The target was a STAS/SEC14 domain-containing protein from Pontibacter.

Target sequence: MMISRNNTSEVRFDPLHDRLQVHCSRSFDSAGFRSSLLEALTFAKAHYVKHWLLDLREIGELSEEDETWVYAQLFPEMMMTLGEENYLAVLIPEPCYQHLLKESGAEGLTSYNSFIIIHNFYEPEKAHAWLNRRSPHAA

Starting minibinder sequence: MSRRMRLELFFNTLADAIDYLIKNALDRLSEDERASLLNKLLRVSKDALENIDDEDDIEEFIEDLKEVIEEFFGEEIAEEAVSYLRRRMKAR

In silico complex, binder last:
Amino acid sequence: MMISRNNTSEVRFDPLHDRLQVHCSRSFDSAGFRSSLLEALTFAKAHYVKHWLLDLREIGELSEEDETWVYAQLFPEMMMTLGEENYLAVLIPEPCYQHLLKESGAEGLTSYNSFIIIHNFYEPEKAHAWLNRRSPHAA
Amino acid sequence: MSRRMRLELFFNTLADAIDYLIKNALDRLSEDERASLLNKLLRVSKDALENIDDEDDIEEFIEDLKEVIEEFFGEEIAEEAVSYLRRRMKAR
Repeated sequence: MMISRNNTSEVRFDPLHDRLQVHCSRSFDSAGFRSSLLEALTFAKAHYVKHWLLDLREIGELSEEDETWVYAQLFPEMMMTLGEENYLAVLIPEPCYQHLLKESGAEGLTSYNSFIIIHNFYEPEKAHAWLNRRSPHAA
Repeated sequence: MSRRMRLELFFNTLADAIDYLIKNALDRLSEDERASLLNKLLRVSKDALENIDDEDDIEEFIEDLKEVIEEFFGEEIAEEAVSYLRRRMKAR
């Protein structure tokens, strides 16, 4: 189900897996990106969606400014409004994935606290499987 | 330490402080007091993260969080929260 679309990003909800899916296109624009994530969060709050697939394969890396915004504004709002155990699977290009492994080892593929659990992938099927293990349908 | 890892460190430090307070102290506060506390903690965190390239080390950030926690709960809870988040930092 389409939630939002602009030149930069598309937000869909998959009701079968109870999951938000955010796809960022090569026509990247920071304002569009942030607007899409805020719309996704509005939907998540209204429907209590705690599983996210963020597909960054077409853009690779976020700018430093967008990365800061995610940690300073988006994630704190997710924490405060959705509570614990929000799962975020992030799809990145394989070269970016291998760079994370080289720079930080396996620990660089994950980030977590009680509220937000992040894991990076380059293979879509592995990202889907990881999220499925956390959903009610995987139980 | 990469810039992303510094952002993660600071955000995870905030999250661990809040996790401790939810489990051990927030029930002492009214809804209005809880909102005030959380807004102050989030503002301290936002200011630090938006200035991460110019920010002093993590110790100054921890002290800022501690001062907010101390305002609402006193020194003992603030020291316990800081001890908790430091143990979490070492485990990472």

All structures and binding effects were computed rather than measured, and may be mistaken.

The first variant changed I to V at position 18, in the binder's first helix, where isoleucine lay against target M79 and F115. Incorporating valine was predicted to boost affinity, and this variant became the current lead. V18 kept M79 but no longer reached F115, while binder R92 settled against target Y112. These contacts did not clearly explain the gain.

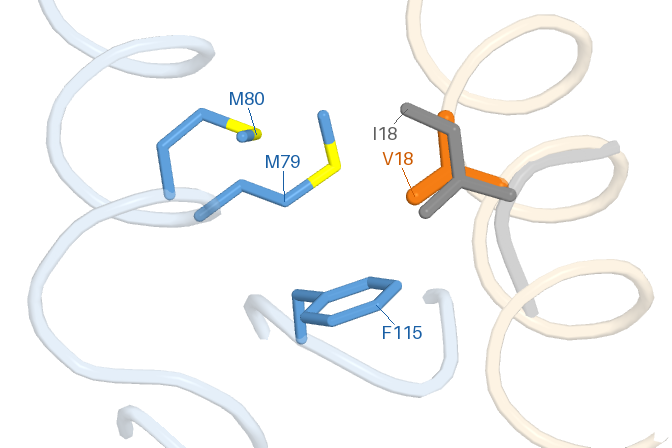
I to V at position 18 beside target M79, M80 and F115, with the old side chain gray, the new one orange and target residues blue. In every panel, a dashed line is a polar contact in that particular model; only those that persist from model to model count as bonds in the text.

Next came L to W at position 7, a first-helix leucine resting on target E67, T68 and Y71. Modelled binding was far weaker than that of the current lead. Tryptophan kept those partners and added target E64, but binder R3 lost its hydrogen bonds to target T68 and the E64 backbone. The bulky ring probably displaced the start of the helix.

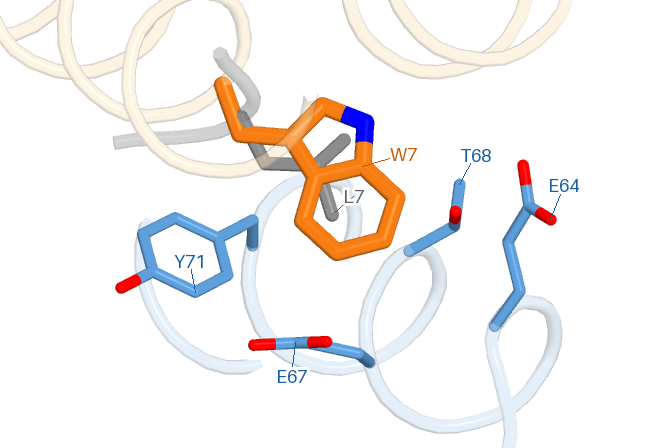
L to W at position 7, with target E64, E67, T68 and Y71.

N to A at position 12 removed a first-helix amide that hydrogen-bonded to target N113. Predicted affinity was lower. Alanine made no lasting contact, and binder D19 also lost its hydrogen bond to target S114, suggesting that asparagine helped secure this target loop.

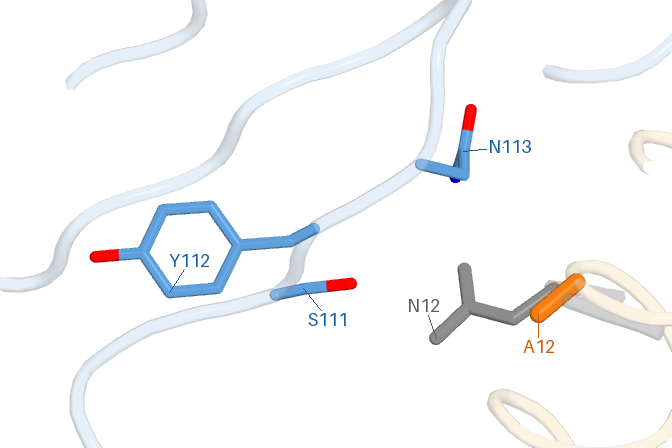
N to A at position 12, with target S111, Y112 and N113.

One turn along, A to M at position 15 lengthened a side chain tucked against target N113 and F115. The computed effect was to weaken binding. Methionine additionally reached target M79, but binder L14 lost its contact there, so the longer chain may have crowded out its neighbor.

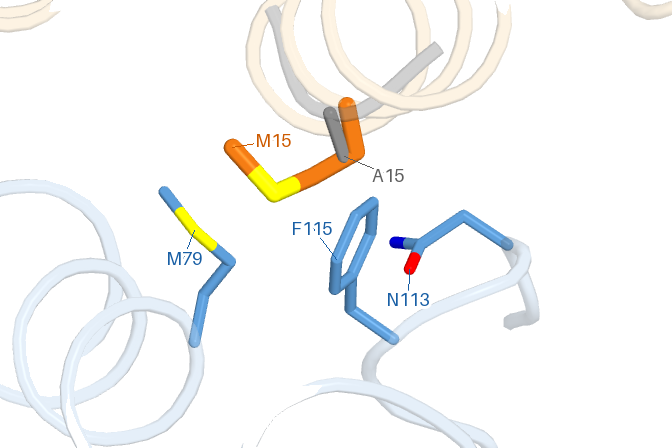
A to M at position 15, with target M79, N113 and F115.

E to P at position 8 replaced a first-helix glutamate that hydrogen-bonded to target Y71 and leaned on Y71 and S111. The calculations left binding about unchanged, and the current lead was retained. Proline touched only Y71, while binder R4 gained a salt bridge to target E61. The glutamate's hydrogen bond appeared dispensable.

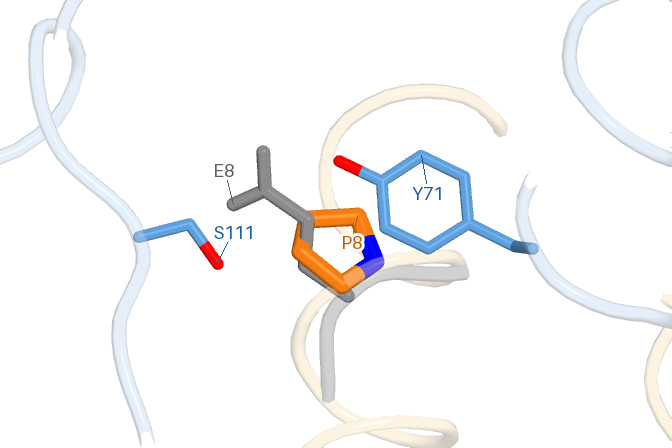
E to P at position 8, with target Y71 and S111.

A to F at position 15 put an aromatic ring where alanine had met target N113 and F115. Incorporating it was predicted to reduce affinity sharply. The binder shifted, and the ring lay instead against target Y71, F75, P76 and M79. The original site probably had too little room for it.

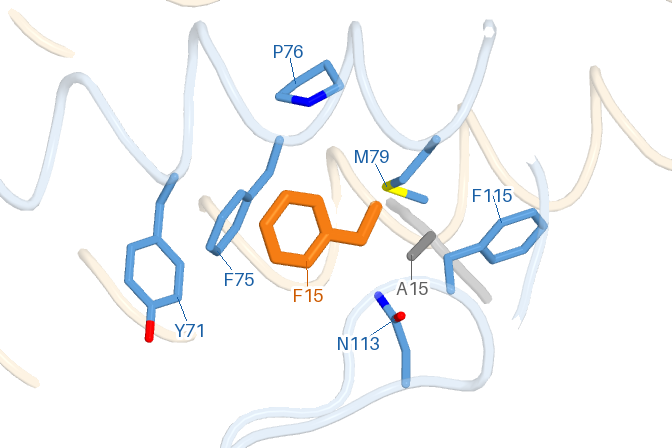
A to F at position 15, with target Y71, F75, P76, M79, N113 and F115.

E to Y at position 8 again replaced the glutamate beside target Y71 and S111. This variant's modelled binding was on par with the current lead's, and it was not kept. Tyrosine touched both residues, extended to target G108 and T110, and hydrogen-bonded to the G108 backbone. A broader contact here apparently offered little net benefit.

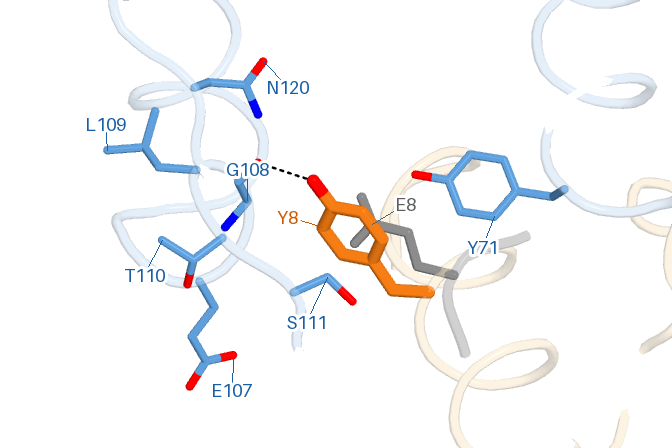
E to Y at position 8, with target Y71, G108, T110 and S111.

A to P at position 15 exchanged the alanine facing target N113 and F115 for a cyclic residue. Predicted affinity was far lower. No reliable bound arrangement emerged, so contacts could not be assigned. Proline lacks a backbone amide hydrogen and may have distorted the helix at a closely fitted spot.

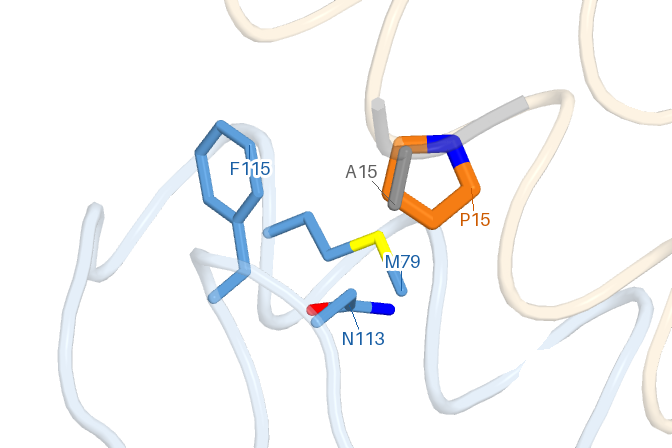
A to P at position 15, with target M79, N113 and F115.

The next variant combined E to M at position 8 with L to V at position 49. The glutamate had contacted target Y71 and S111, and the leucine, in the second helix, target A72. Their joint computed effect was to strengthen binding, and both joined V18 in the current lead. M8 lay against Y71 and S111 without the hydrogen bond, while V49 touched Y71 as well as A72. Nonpolar packing around the tyrosine plausibly helped, although neither substitution was tested alone.

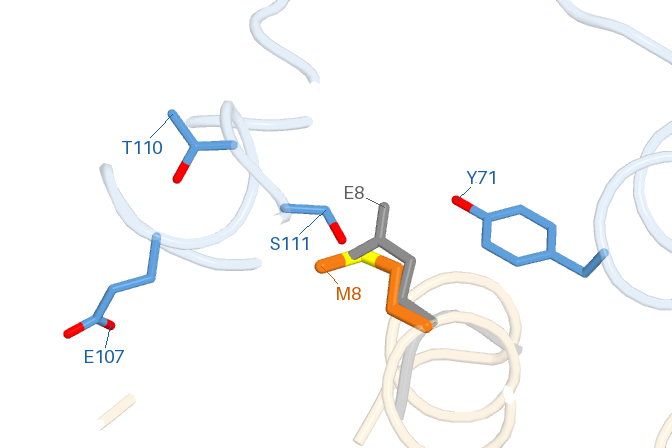
E to M at position 8, with target Y71, E107, T110 and S111.

L to S at position 42 shortened a second-helix side chain that rested on target M80. The calculations predicted much weaker binding. Serine hydrogen-bonded to the backbone of target A72 instead, and binder R3 lost hydrogen bonds to the target. The new polar bond seemed a poor exchange for nonpolar cover over the methionine.

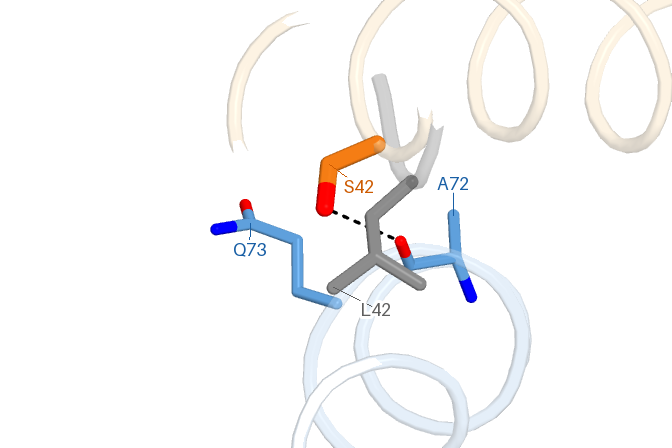
L to S at position 42, with target A72 and Q73 and the old binder superimposed on the new pose.

K to W at position 46 was paired with R to S at position 88. The second-helix lysine had lain against target Q73, while the fourth-helix arginine only grazed target N113 and S114. Incorporating both was predicted to reduce affinity. W46 met target A72, S88 had no stable partner, and binder V49 lost target Y71. Crowding by tryptophan was plausible, but removing the arginine could also have mattered.

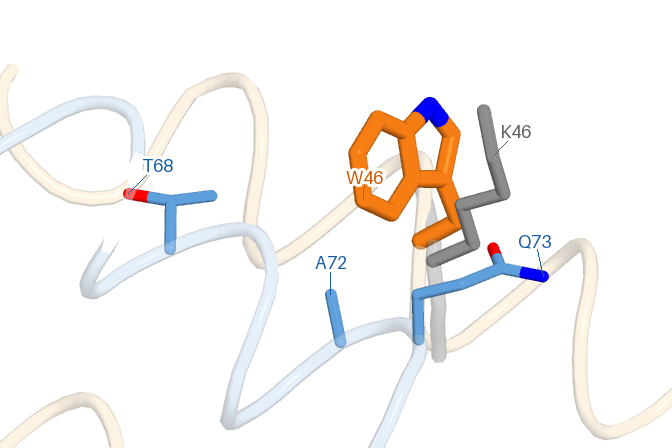
K to W at position 46, with target T68, A72 and Q73.

F to L at position 11 came with N to L at position 12. The phenylalanine had nestled among target F75, P76, M79 and I116, and the asparagine had hydrogen-bonded to target N113. Modelled binding was far weaker than the current lead's. L11 gained target Y71 but lost I116, and L12 touched N113 without a hydrogen bond. Poorer filling of the hydrophobic patch, the missing bond, or both could have been responsible.

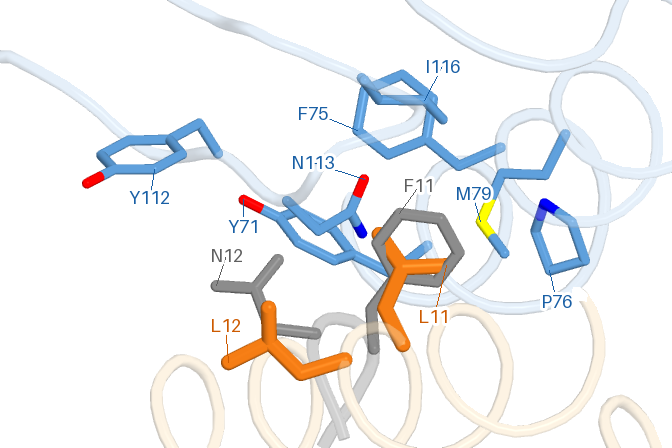
F to L at position 11 and N to L at position 12, with target Y71, F75, P76, M79, N113 and I116.

M to H at position 8 and F to H at position 11 replaced the methionine on target Y71 and S111 and the phenylalanine in that same patch. Predicted affinity was lower. The binder shifted, with H8 hydrogen-bonding to target Y71 and H11 to target N113, while position 11 lost target P76 and I116. Polar rings may have suited this surface less well, though their separate effects were unresolved.

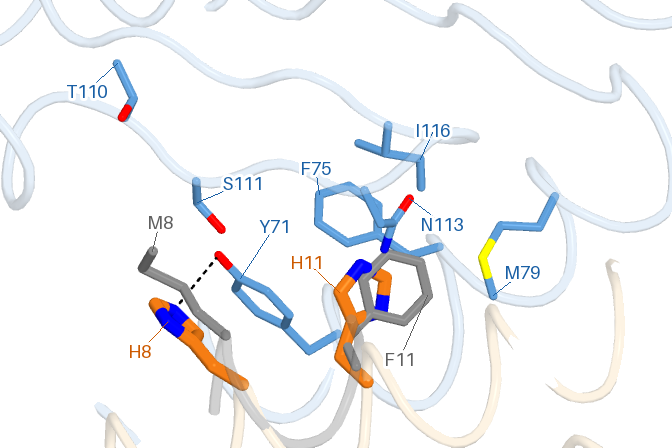
M to H at position 8 and F to H at position 11, with target Y71, F75, M79, S111, N113 and I116.

A to D at position 15 accompanied E to Q at position 50. The alanine had fitted against target N113 and F115, and the second-helix glutamate only brushed target T68, A72 and Q73. The computed effect was to weaken binding greatly. D15 added target M79 and a hydrogen bond to the S114 backbone, while Q50 made no persistent contact. Confining a charge beside nonpolar residues was a likely cost, but the aspartate was not tested alone.

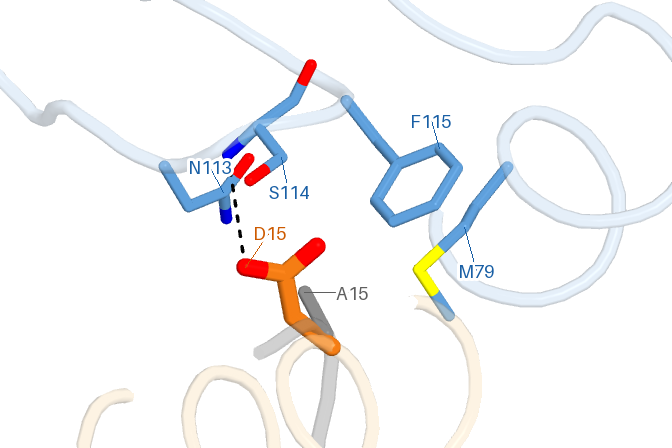
A to D at position 15, with target M79, N113, S114 and F115.

D to Q at position 19 was combined with L to I at position 42. The first-helix aspartate had hydrogen-bonded to target S114 and touched F115, near the like-charged E84, while the leucine covered target M80. The calculations predicted a large loss of binding. Q19 kept S114 but lost F115, I42 added target P76, and binder K23 lost its salt bridge to E84. Altered packing at either site may have outweighed any relief of charge repulsion.

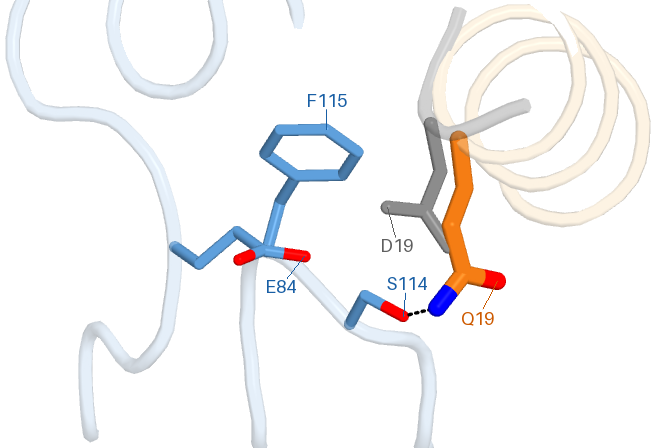
D to Q at position 19, with target E84, S114 and F115.

M to L at position 5 altered an early first-helix residue touching target S104. Incorporating leucine was predicted to leave affinity much the same, so methionine stayed. L5 also reached target E107, while binder S2 lost target E103, perhaps an even trade at the interface's edge.

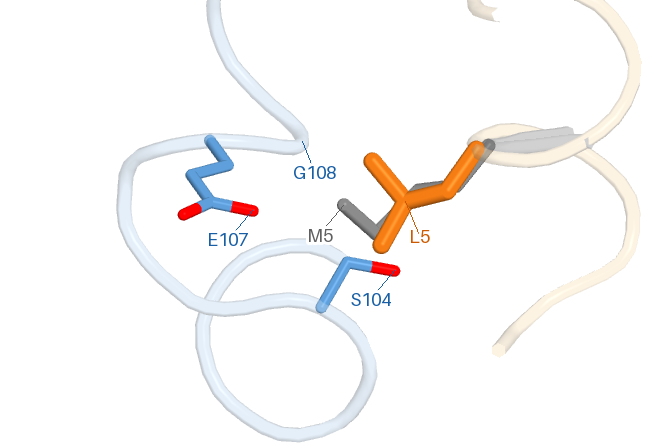
M to L at position 5, with target S104, E107 and G108.

F to K at position 11 replaced the ring among target F75, P76, M79 and I116 with a flexible, charged chain. Modelled binding was far weaker than the current lead's. Lysine lay along target Y71, F75 and M79 and hydrogen-bonded to target S111 and the I116 backbone. Those bonds probably could not repay the loss of aromatic packing and the cost of drawing a charge out of water.

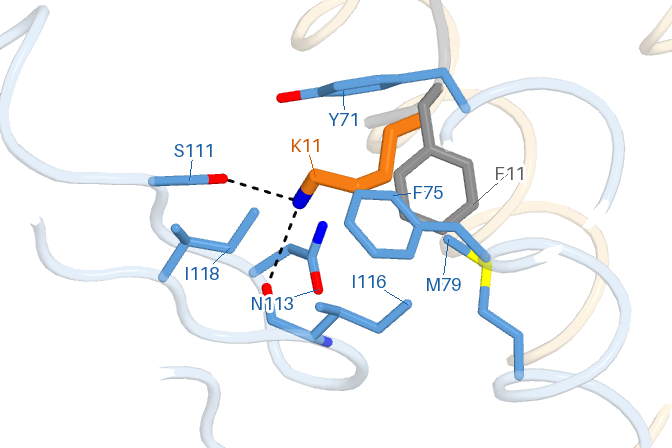
F to K at position 11, with target Y71, F75, M79, S111 and I116.

The best design overall carried E to M at position 8, I to V at position 18 and L to V at position 49, and was predicted to bind far better than the starting minibinder.

Final sequence: MSRRMRLMLFFNTLADAVDYLIKNALDRLSEDERASLLNKLLRVSKDAVENIDDEDDIEEFIEDLKEVIEEFFGEEIAEEAVSYLRRRMKAR

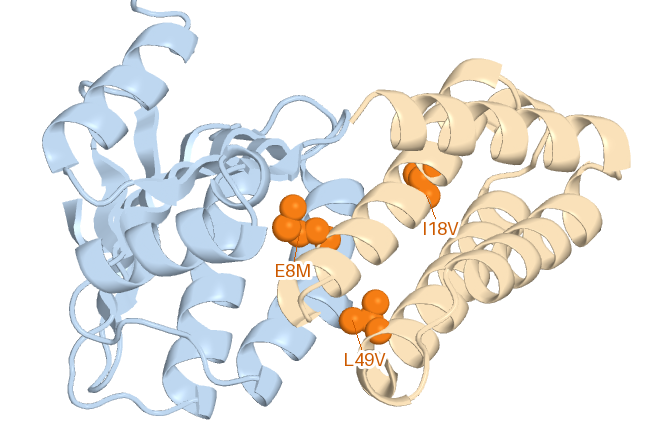
The final complex, with the target pale blue, the binder pale orange and the substituted side chains as orange spheres.

The predictions favored a binder whose first two helices covered target Y71, F75, P76, M79 and M80 with nonpolar side chains. That meant phenylalanine at binder position 11, valine at 18, leucine at 42, and methionine at 8 together with valine at 49. Position 7 did better with leucine than with tryptophan, and position 15 did best with a small alanine. Polar contacts framed this core, with binder N12 bonded to target N113 and, although neither was tested alone, binder D19 bonded to target S114 and binder R3 paired with target E64 and E67. Binder positions 5 and 8 tolerated some variety. The predictions disfavored added bulk at 7 or 15, proline at 15, loss of the amide at 12, and polar or charged side chains in the nonpolar core, even when they formed new hydrogen bonds.